The target is a four helix bundle protein from Prevotellaceae.

Target sequence: MELFYYRRLDVYRDAKQLAVNINEVLKSFPKEERYALTSQLQRASTSVMFNIAEGFGRYSSKERTHFLDIANGSLMEVSSQIELAEAYHYISTTQREEFDNQILSIVKQLAGLRKALLQSPNSSSLITK

Starting binder: MSEEVKELFRSVYPDSELAEAALKAAERRVEQGLLTEEEVVQMLNESIRTGDFEANLEKFLNR

In silico complex, binder last:
């Protein structure tokens, strides 16, 4: 058994790359944001990849989709925080658009994976007739 | 085919007869040198991006 198989999924690799890219722009944020927007963005962006990995640590499709939904929520937080960073002029419009594209790609992949996990014959049919 | 890639396949395509048939077909082709493990991973990632899992599983069966 290979514990780390989820690392081969593009959705995981793309989430990691998003976190790396965000970390790079955070180096230029004003020190005044250290315990505000910088900290919030670090938490939300890393939460995306961490929740994807946690989902693959679960054995049921229900548990996996739960963590993929959390990852999706973290992506929405990142999108909002990046928009604010642009409004504060901490990143350029071009940078914000690049992040939007990365976020959109991950959102679509999470939706596809979620759909795949929910197409199992469903264990709820075992509860009824 | 490595256990890593089999687990990856099953994590994308859980619990169906079509999925198991597709996995066995992919295993045979990898053993025959007609398909690489990296190509299997690429096909899995493509199926996640497109979301049409029945059609994507059929690609494994037809290859």
């Amino acid at each position: 058994m290979e514990l780390f198989y989820y690392r081969r999924l593009d959705v995981y690799r793309d989430a990691k790359q998003l976190a790396v890219n965000i970390n790079e722009v955070l180096k230029s944020f004003p020190k005044e944001e250290r315990y505000a927007l910088t900290s919030q963005l670090q938490r939300a962006s890393t939460s995306v990849m961490f929740n994807i990995a946690e989902g693959f640590g679960r054995y049921s499709s229900k548990e996996r989709t739960h963590f993929l939904d959390i990852a999706n929520g973290s992506l929405m937080e990142v999108s909002s925080q990046i928009e604010l960073a642009e409004a504060y002029h901490y990143i350029s419009t071009t940078q914000r658009e690049e992040f939007d594209n990365q976020i959109l790609s991950i959102v679509k992949q999470l939706a596809g994976l979620r759909k795949a996990l929910l197409q199992s014959p469903n264990s709820s049919s075992l509860i009824t007739k | 085919m490595s256990e890593e890639v089999k687990e990856l396949f099953r994590s994308v395509y859980p619990d169906s007869e079509l999925a198991e048939a597709a996995l066995k077909a992919a295993e045979r082709r990898v053993e025959q040198g007609l398909l690489t493990e990296e190509e299997v991973v690429q096909m899995l990632n493509e199926s996640i991006r497109t979301g049409d899992f029945e059609a994507n599983l059929e690609k494994f069966l037809n290859r």

All structures and binding changes described here are computed predictions, not experimental observations.

## Step 1: P14→V

In terms of binding the target, P14→V presumably leaves the binder on par with the baseline, which is the starting design. Proline and valine both rest against the target's L117 from this loop position, so either small nonpolar side chain seems to serve. The binder keeps P14.

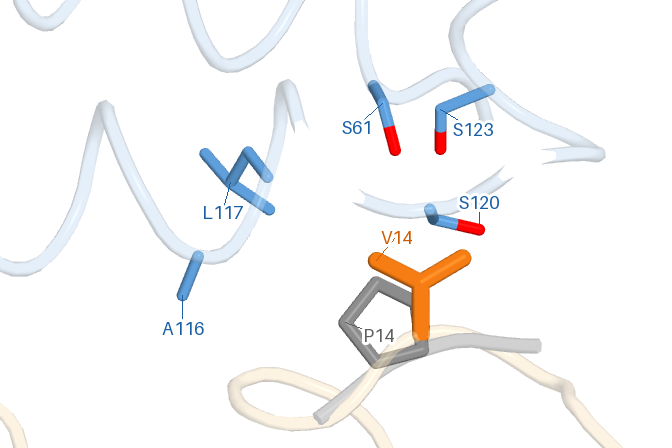
P14→V near target A116, L117 and S120, with the old side chain gray, the new one orange and target residues blue. The close-ups each come from a single predicted structure, whose polar contacts are dashed; the discussion ignores those that don't recur across predictions.

## Step 2: I48→W

In the I48→W variant, predicted binding is weaker than in the baseline. I48, in the binder's helix 3, lies against the target's Q109 and L113. With tryptophan, no reliable complex emerges, perhaps because its large ring cannot fit there. I48 stays.

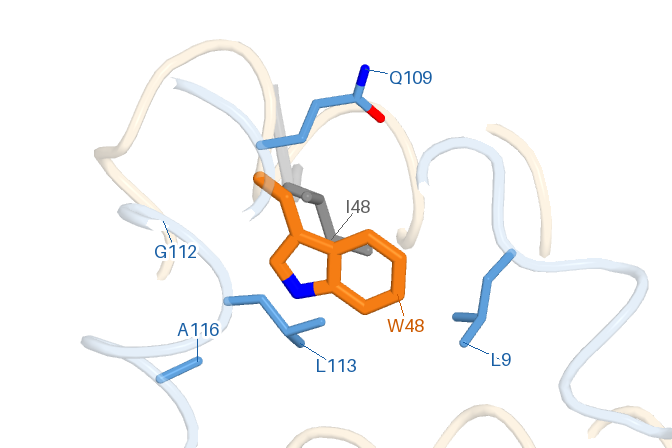
I48→W with target Q109, G112 and L113.

## Step 3: L8→W

Adding L8→W to the binder should make binding much weaker. L8, in helix 1, makes hydrophobic contact with the target's Y5 and L9. Tryptophan is also hydrophobic, yet the binder's placement becomes uncertain, suggesting that size matters too. The change is dropped.

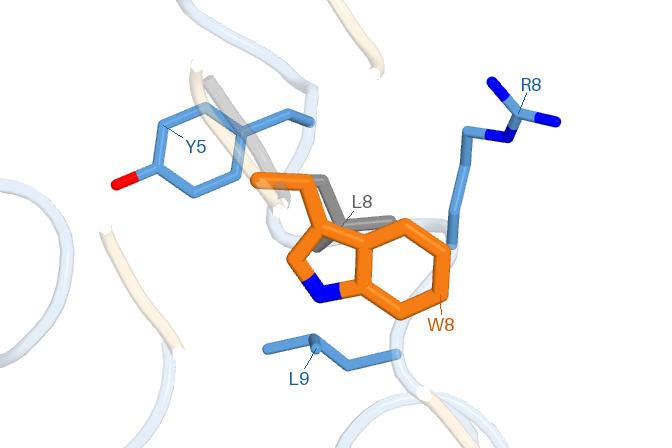
L8→W with target Y5, R8 and L9.

## Step 4: V5→I/R49→E

As a binder, V5→I/R49→E is presumably inferior to the baseline. V5, in helix 1, only grazes the target's R8, while R49, in helix 3, forms salt bridges with the target's D10 and D14. The variant has no dependable bound structure. Repulsion between glutamate and those aspartates is the likelier cause, though neither change is tested alone. Both are discarded.

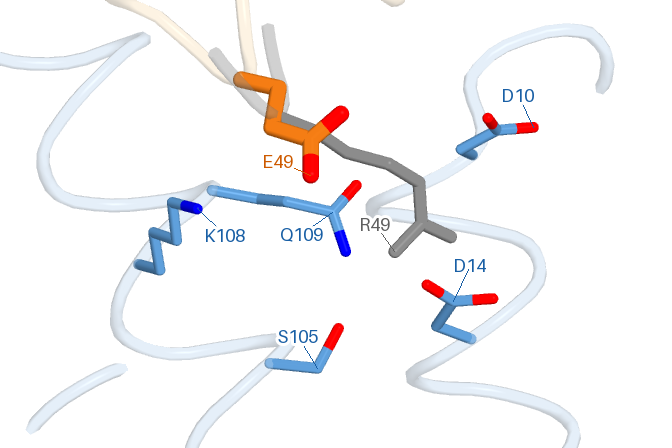
R49→E with target D10, D14 and Q109.

## Step 5: D15→E

The D15→E variant is predicted to bind about as strongly as the baseline. The loop residue D15 just brushes the target's S120 and P121, and the longer glutamate makes no lasting contact. There seems to be little to lose here. D15 remains.

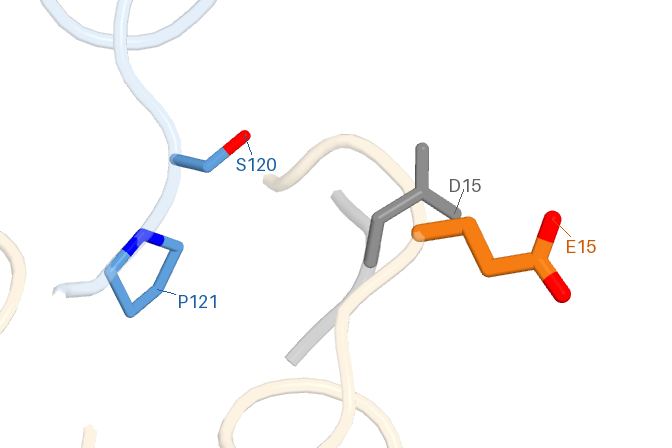
D15→E with target S120 and P121.

## Step 6: E7→D/N45→D

Adding E7→D/N45→D should weaken binding. E7, in helix 1, touches the target's M1 and Y5. N45, in helix 3, hydrogen-bonds to the backbone of the target's R8 and D10. The variant cannot be placed with confidence. Aspartate at 45 lacks the amide's hydrogen-bond donor and brings negative charge beside target D10, but shortening E7 may also matter. Neither change is kept.

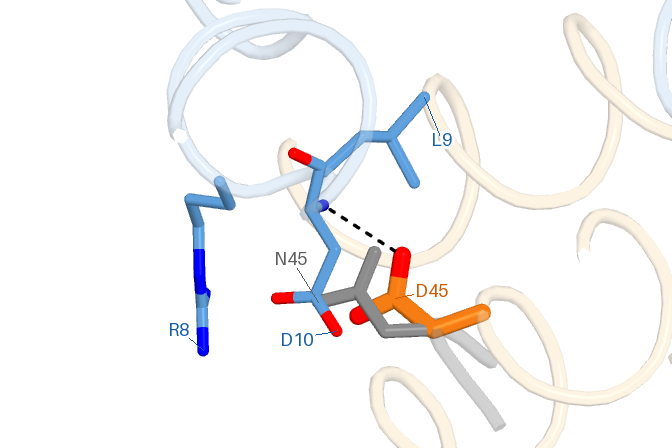
N45→D with target R8, L9 and D10.

## Step 7: L18→I

For binding, L18→I presumably makes the binder superior to the baseline. L18, in helix 2, has no steady contact, whereas isoleucine meets L126 in the target's C-terminal tail. Its different branching may suit that nonpolar neighbour. Elsewhere, binder E3 gains contact with target E2, and binder E38 loses its salt bridge to target R8. This variant becomes the baseline.

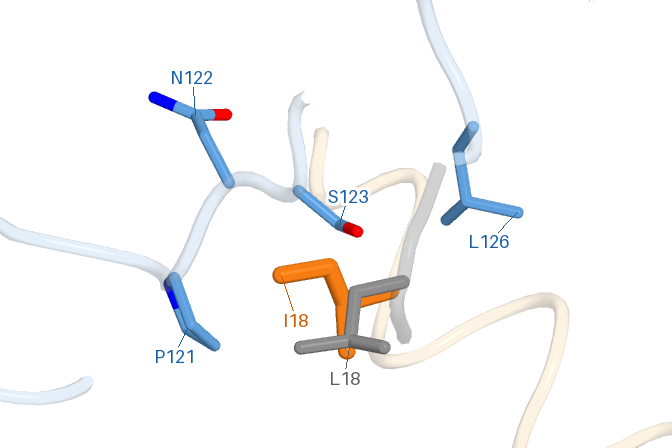
L18→I with target P121, S123 and L126, the old binder laid onto the new pose.

## Step 8: A25→G

In the A25→G variant, computed binding is weaker than in the baseline. Neither residue holds a contact from this spot in helix 2, so the effect is probably indirect: glycine tends to destabilize helices. The binder's E38 regains its salt bridge, but its S11, V12 and Y13 lose touch with the target's R64, L113 and A116, respectively. A25 stays.

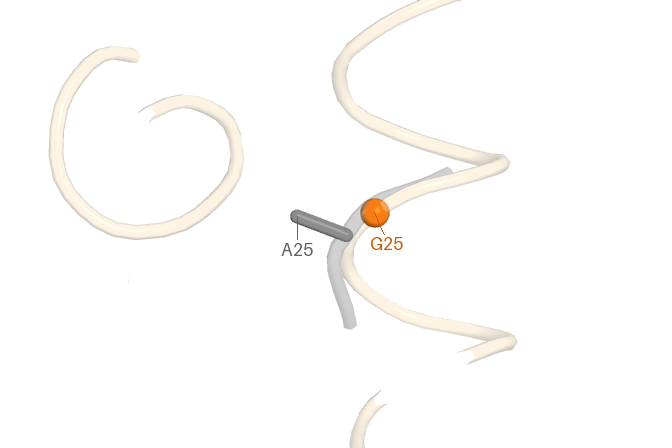
A25→G, with no target residue close enough to be drawn.

## Step 9: A22→R

Adding A22→R should make binding much tighter. Alanine makes no stable contact from helix 2, but the long arginine hydrogen-bonds to the target's Q119. Binder E17 now also meets target P121, and binder I18 meets target Q119 and S120. Securing the start of the tail apparently outweighs the contacts lost with target Q109 and K115. R22 joins I18 in the baseline.

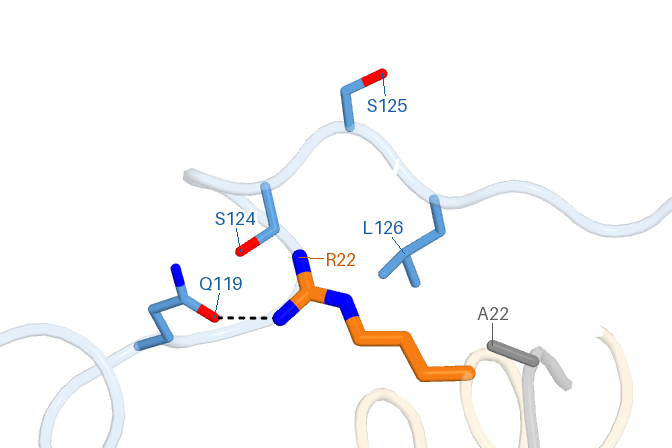
A22→R with target Q119, S124, S125 and L126.

## Step 10: E7→A/R22→A

The pair E7→A/R22→A presumably makes the binder far inferior to the baseline. Alanine at 7 still touches the target's E2 and Y5, as glutamate does. Alanine at 22 gives up the hydrogen bond to target Q119, and binder D15 and E17 leave target P121. Since this reverses step 9, losing arginine probably explains much of the drop, although E7→A may contribute. The baseline stands.

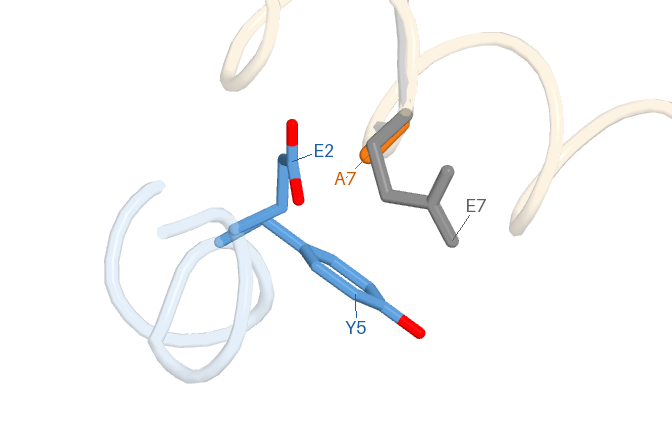
E7→A with target E2 and Y5.

## Step 11: E3→M

In the E3→M variant, predicted binding is much weaker than in the baseline. Methionine keeps this helix 1 position's contact with the target's E2 and removes a pairing of like charges, which might seem helpful. However, the binder shifts, and its S11 loses contact with target F56 and R64. The local contacts do not explain that shift. E3 is retained.

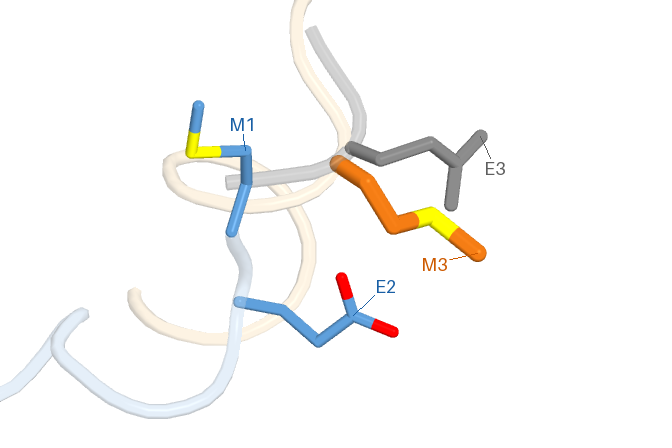
E3→M with target M1 and E2.

## Step 12: S11→G/D15→N

Adding S11→G/D15→N should tighten binding. Glycine at 11, in helix 1, gives up serine's contacts with the target's Y5 and F56 but keeps the backbone hydrogen bond to target R64. The neutral N15 touches target P121, as D15 does. Binder E4 and L8 gain contacts with target E2 and R8, respectively, so helix 1 may settle closer. Neither change can be credited alone, and both enter the baseline.

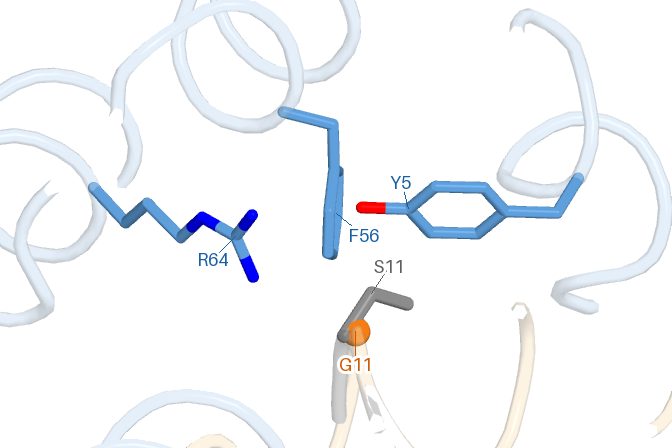
S11→G with target Y5, F56 and R64.

## Step 13: N15→Y

In binding terms, N15→Y presumably leaves the binder far inferior to the baseline. Tyrosine loses asparagine's contact with the target's P121. Binder E17 also leaves that proline, and binder I18 leaves target Q119 and S120. The bulky ring may disturb the fit along the tail. N15 stays.

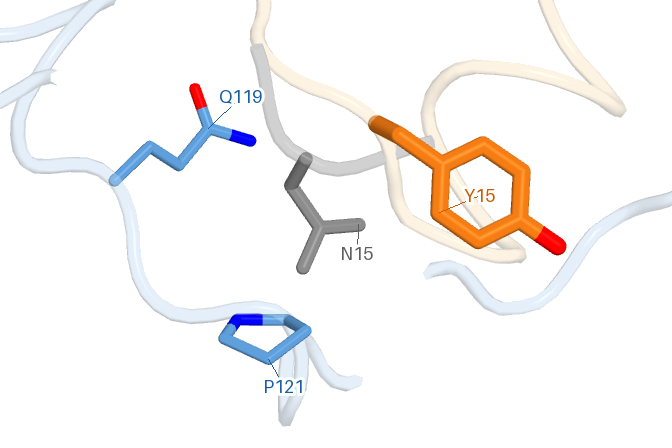
N15→Y with target Q119 and P121.

## Step 14: E54→L

The E54→L variant is expected to bind much more weakly than the baseline. E54, in helix 4, lies against the target's L126 and I127. Leucine looks like a natural partner for these, yet makes no persistent contact. Glutamate's reach or polar tip may matter, though the contacts do not settle this. E54 is kept.

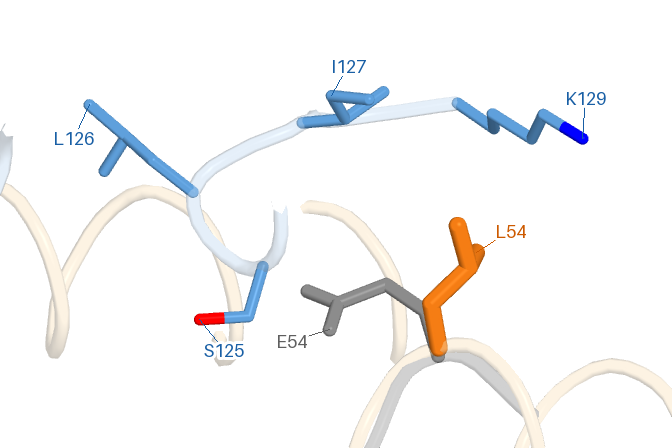
E54→L with target L126, I127 and K129.

## Step 15: L8→Y

Adding L8→Y should weaken binding greatly. Binder L8 now sits against the target's Y5, R8 and L9, and tyrosine leaves the bound arrangement uncertain. Together with step 3, this suggests that the site fits leucine but has no room for a large aromatic ring. L8 remains.

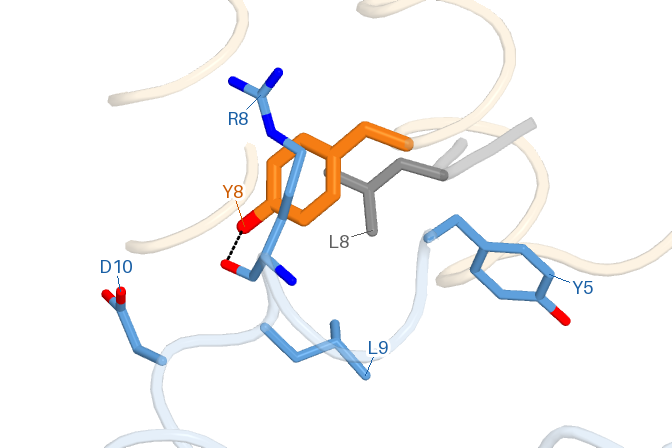
L8→Y with target Y5, R8 and L9.

## Step 16: N45→Y

As a binder, N45→Y is presumably far inferior to the baseline. N45 hydrogen-bonds to the backbone of the target's R8 and D10, and now to the D10 side chain too. With tyrosine, no trustworthy complex is found. In line with step 6, the position appears to need a compact, neutral amide. The change is dropped.

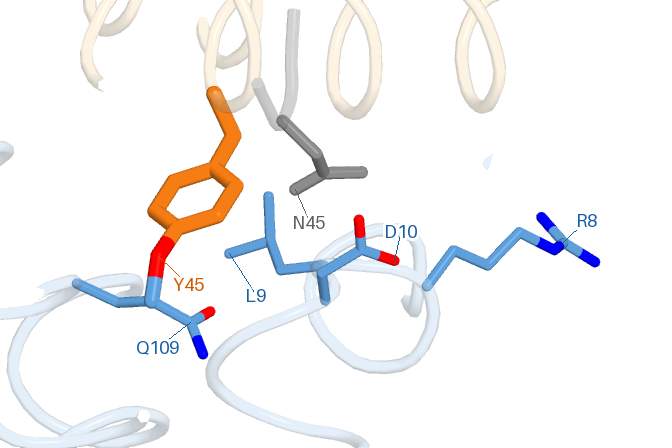
N45→Y with target R8, L9 and D10.

## Step 17: V12→L/N15→D

In the V12→L/N15→D variant, modelled binding is weaker than in the baseline. In helix 1, leucine at 12 trades valine's contact with target L113 for one with target L9, while D15 still touches target P121. Binder L8, R28 and E54 lose contact with target R8, K129 and I127, respectively. The larger side chain, the restored charge or both could be responsible. Neither is carried forward.

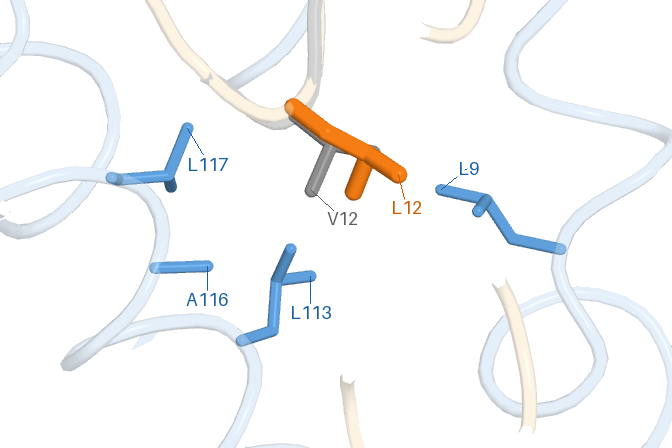
V12→L with target L9, L113 and A116.

## What this target wants

The best design is the baseline from step 12, carrying S11→G/D15→N/L18→I/A22→R. It is predicted to bind far better than the starting design, with a confidently modelled interface.

Final binder: MSEEVKELFRGVYPNSEIAEARLKAAERRVEQGLLTEEEVVQMLNESIRTGDFEANLEKFLNR

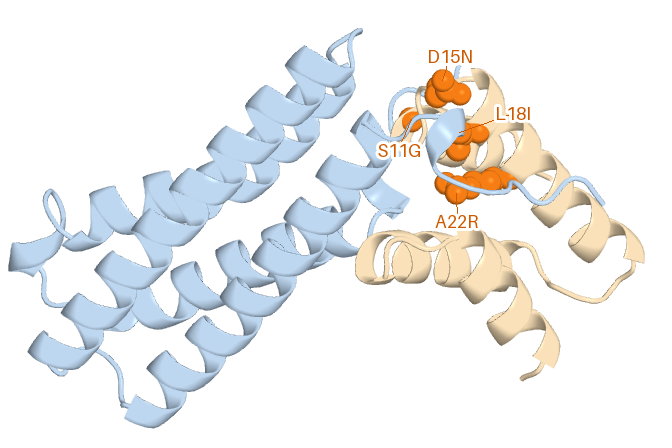
The final complex, with the target pale blue, the binder pale orange and side chains that differ from the start as orange spheres.

At the core, the predictions favor medium-sized aliphatic side chains: binder L8 against target Y5, R8 and L9, and binder I48 against target G112 and L113. Around these, they favor keeping binder N45 for hydrogen bonds to target R8 and D10, and binder R49 for salt bridges to target D10 and D14. Binder E4 and E38 pair with target R8 in the final model, but neither is varied.

The clearest predicted gains come from engaging the target's tail through helix 2, with isoleucine at binder position 18 against target L126 and arginine at 22 reaching target Q119. Binder G11 and N15 are favored as a pair.

The predictions argue against large aromatics at binder positions 8, 15, 45 and 48, glycine at 25, methionine at 3 and leucine at 54. Acidic residues at 45 or 49, near target D10, also look unfavorable, although that evidence comes only from paired changes.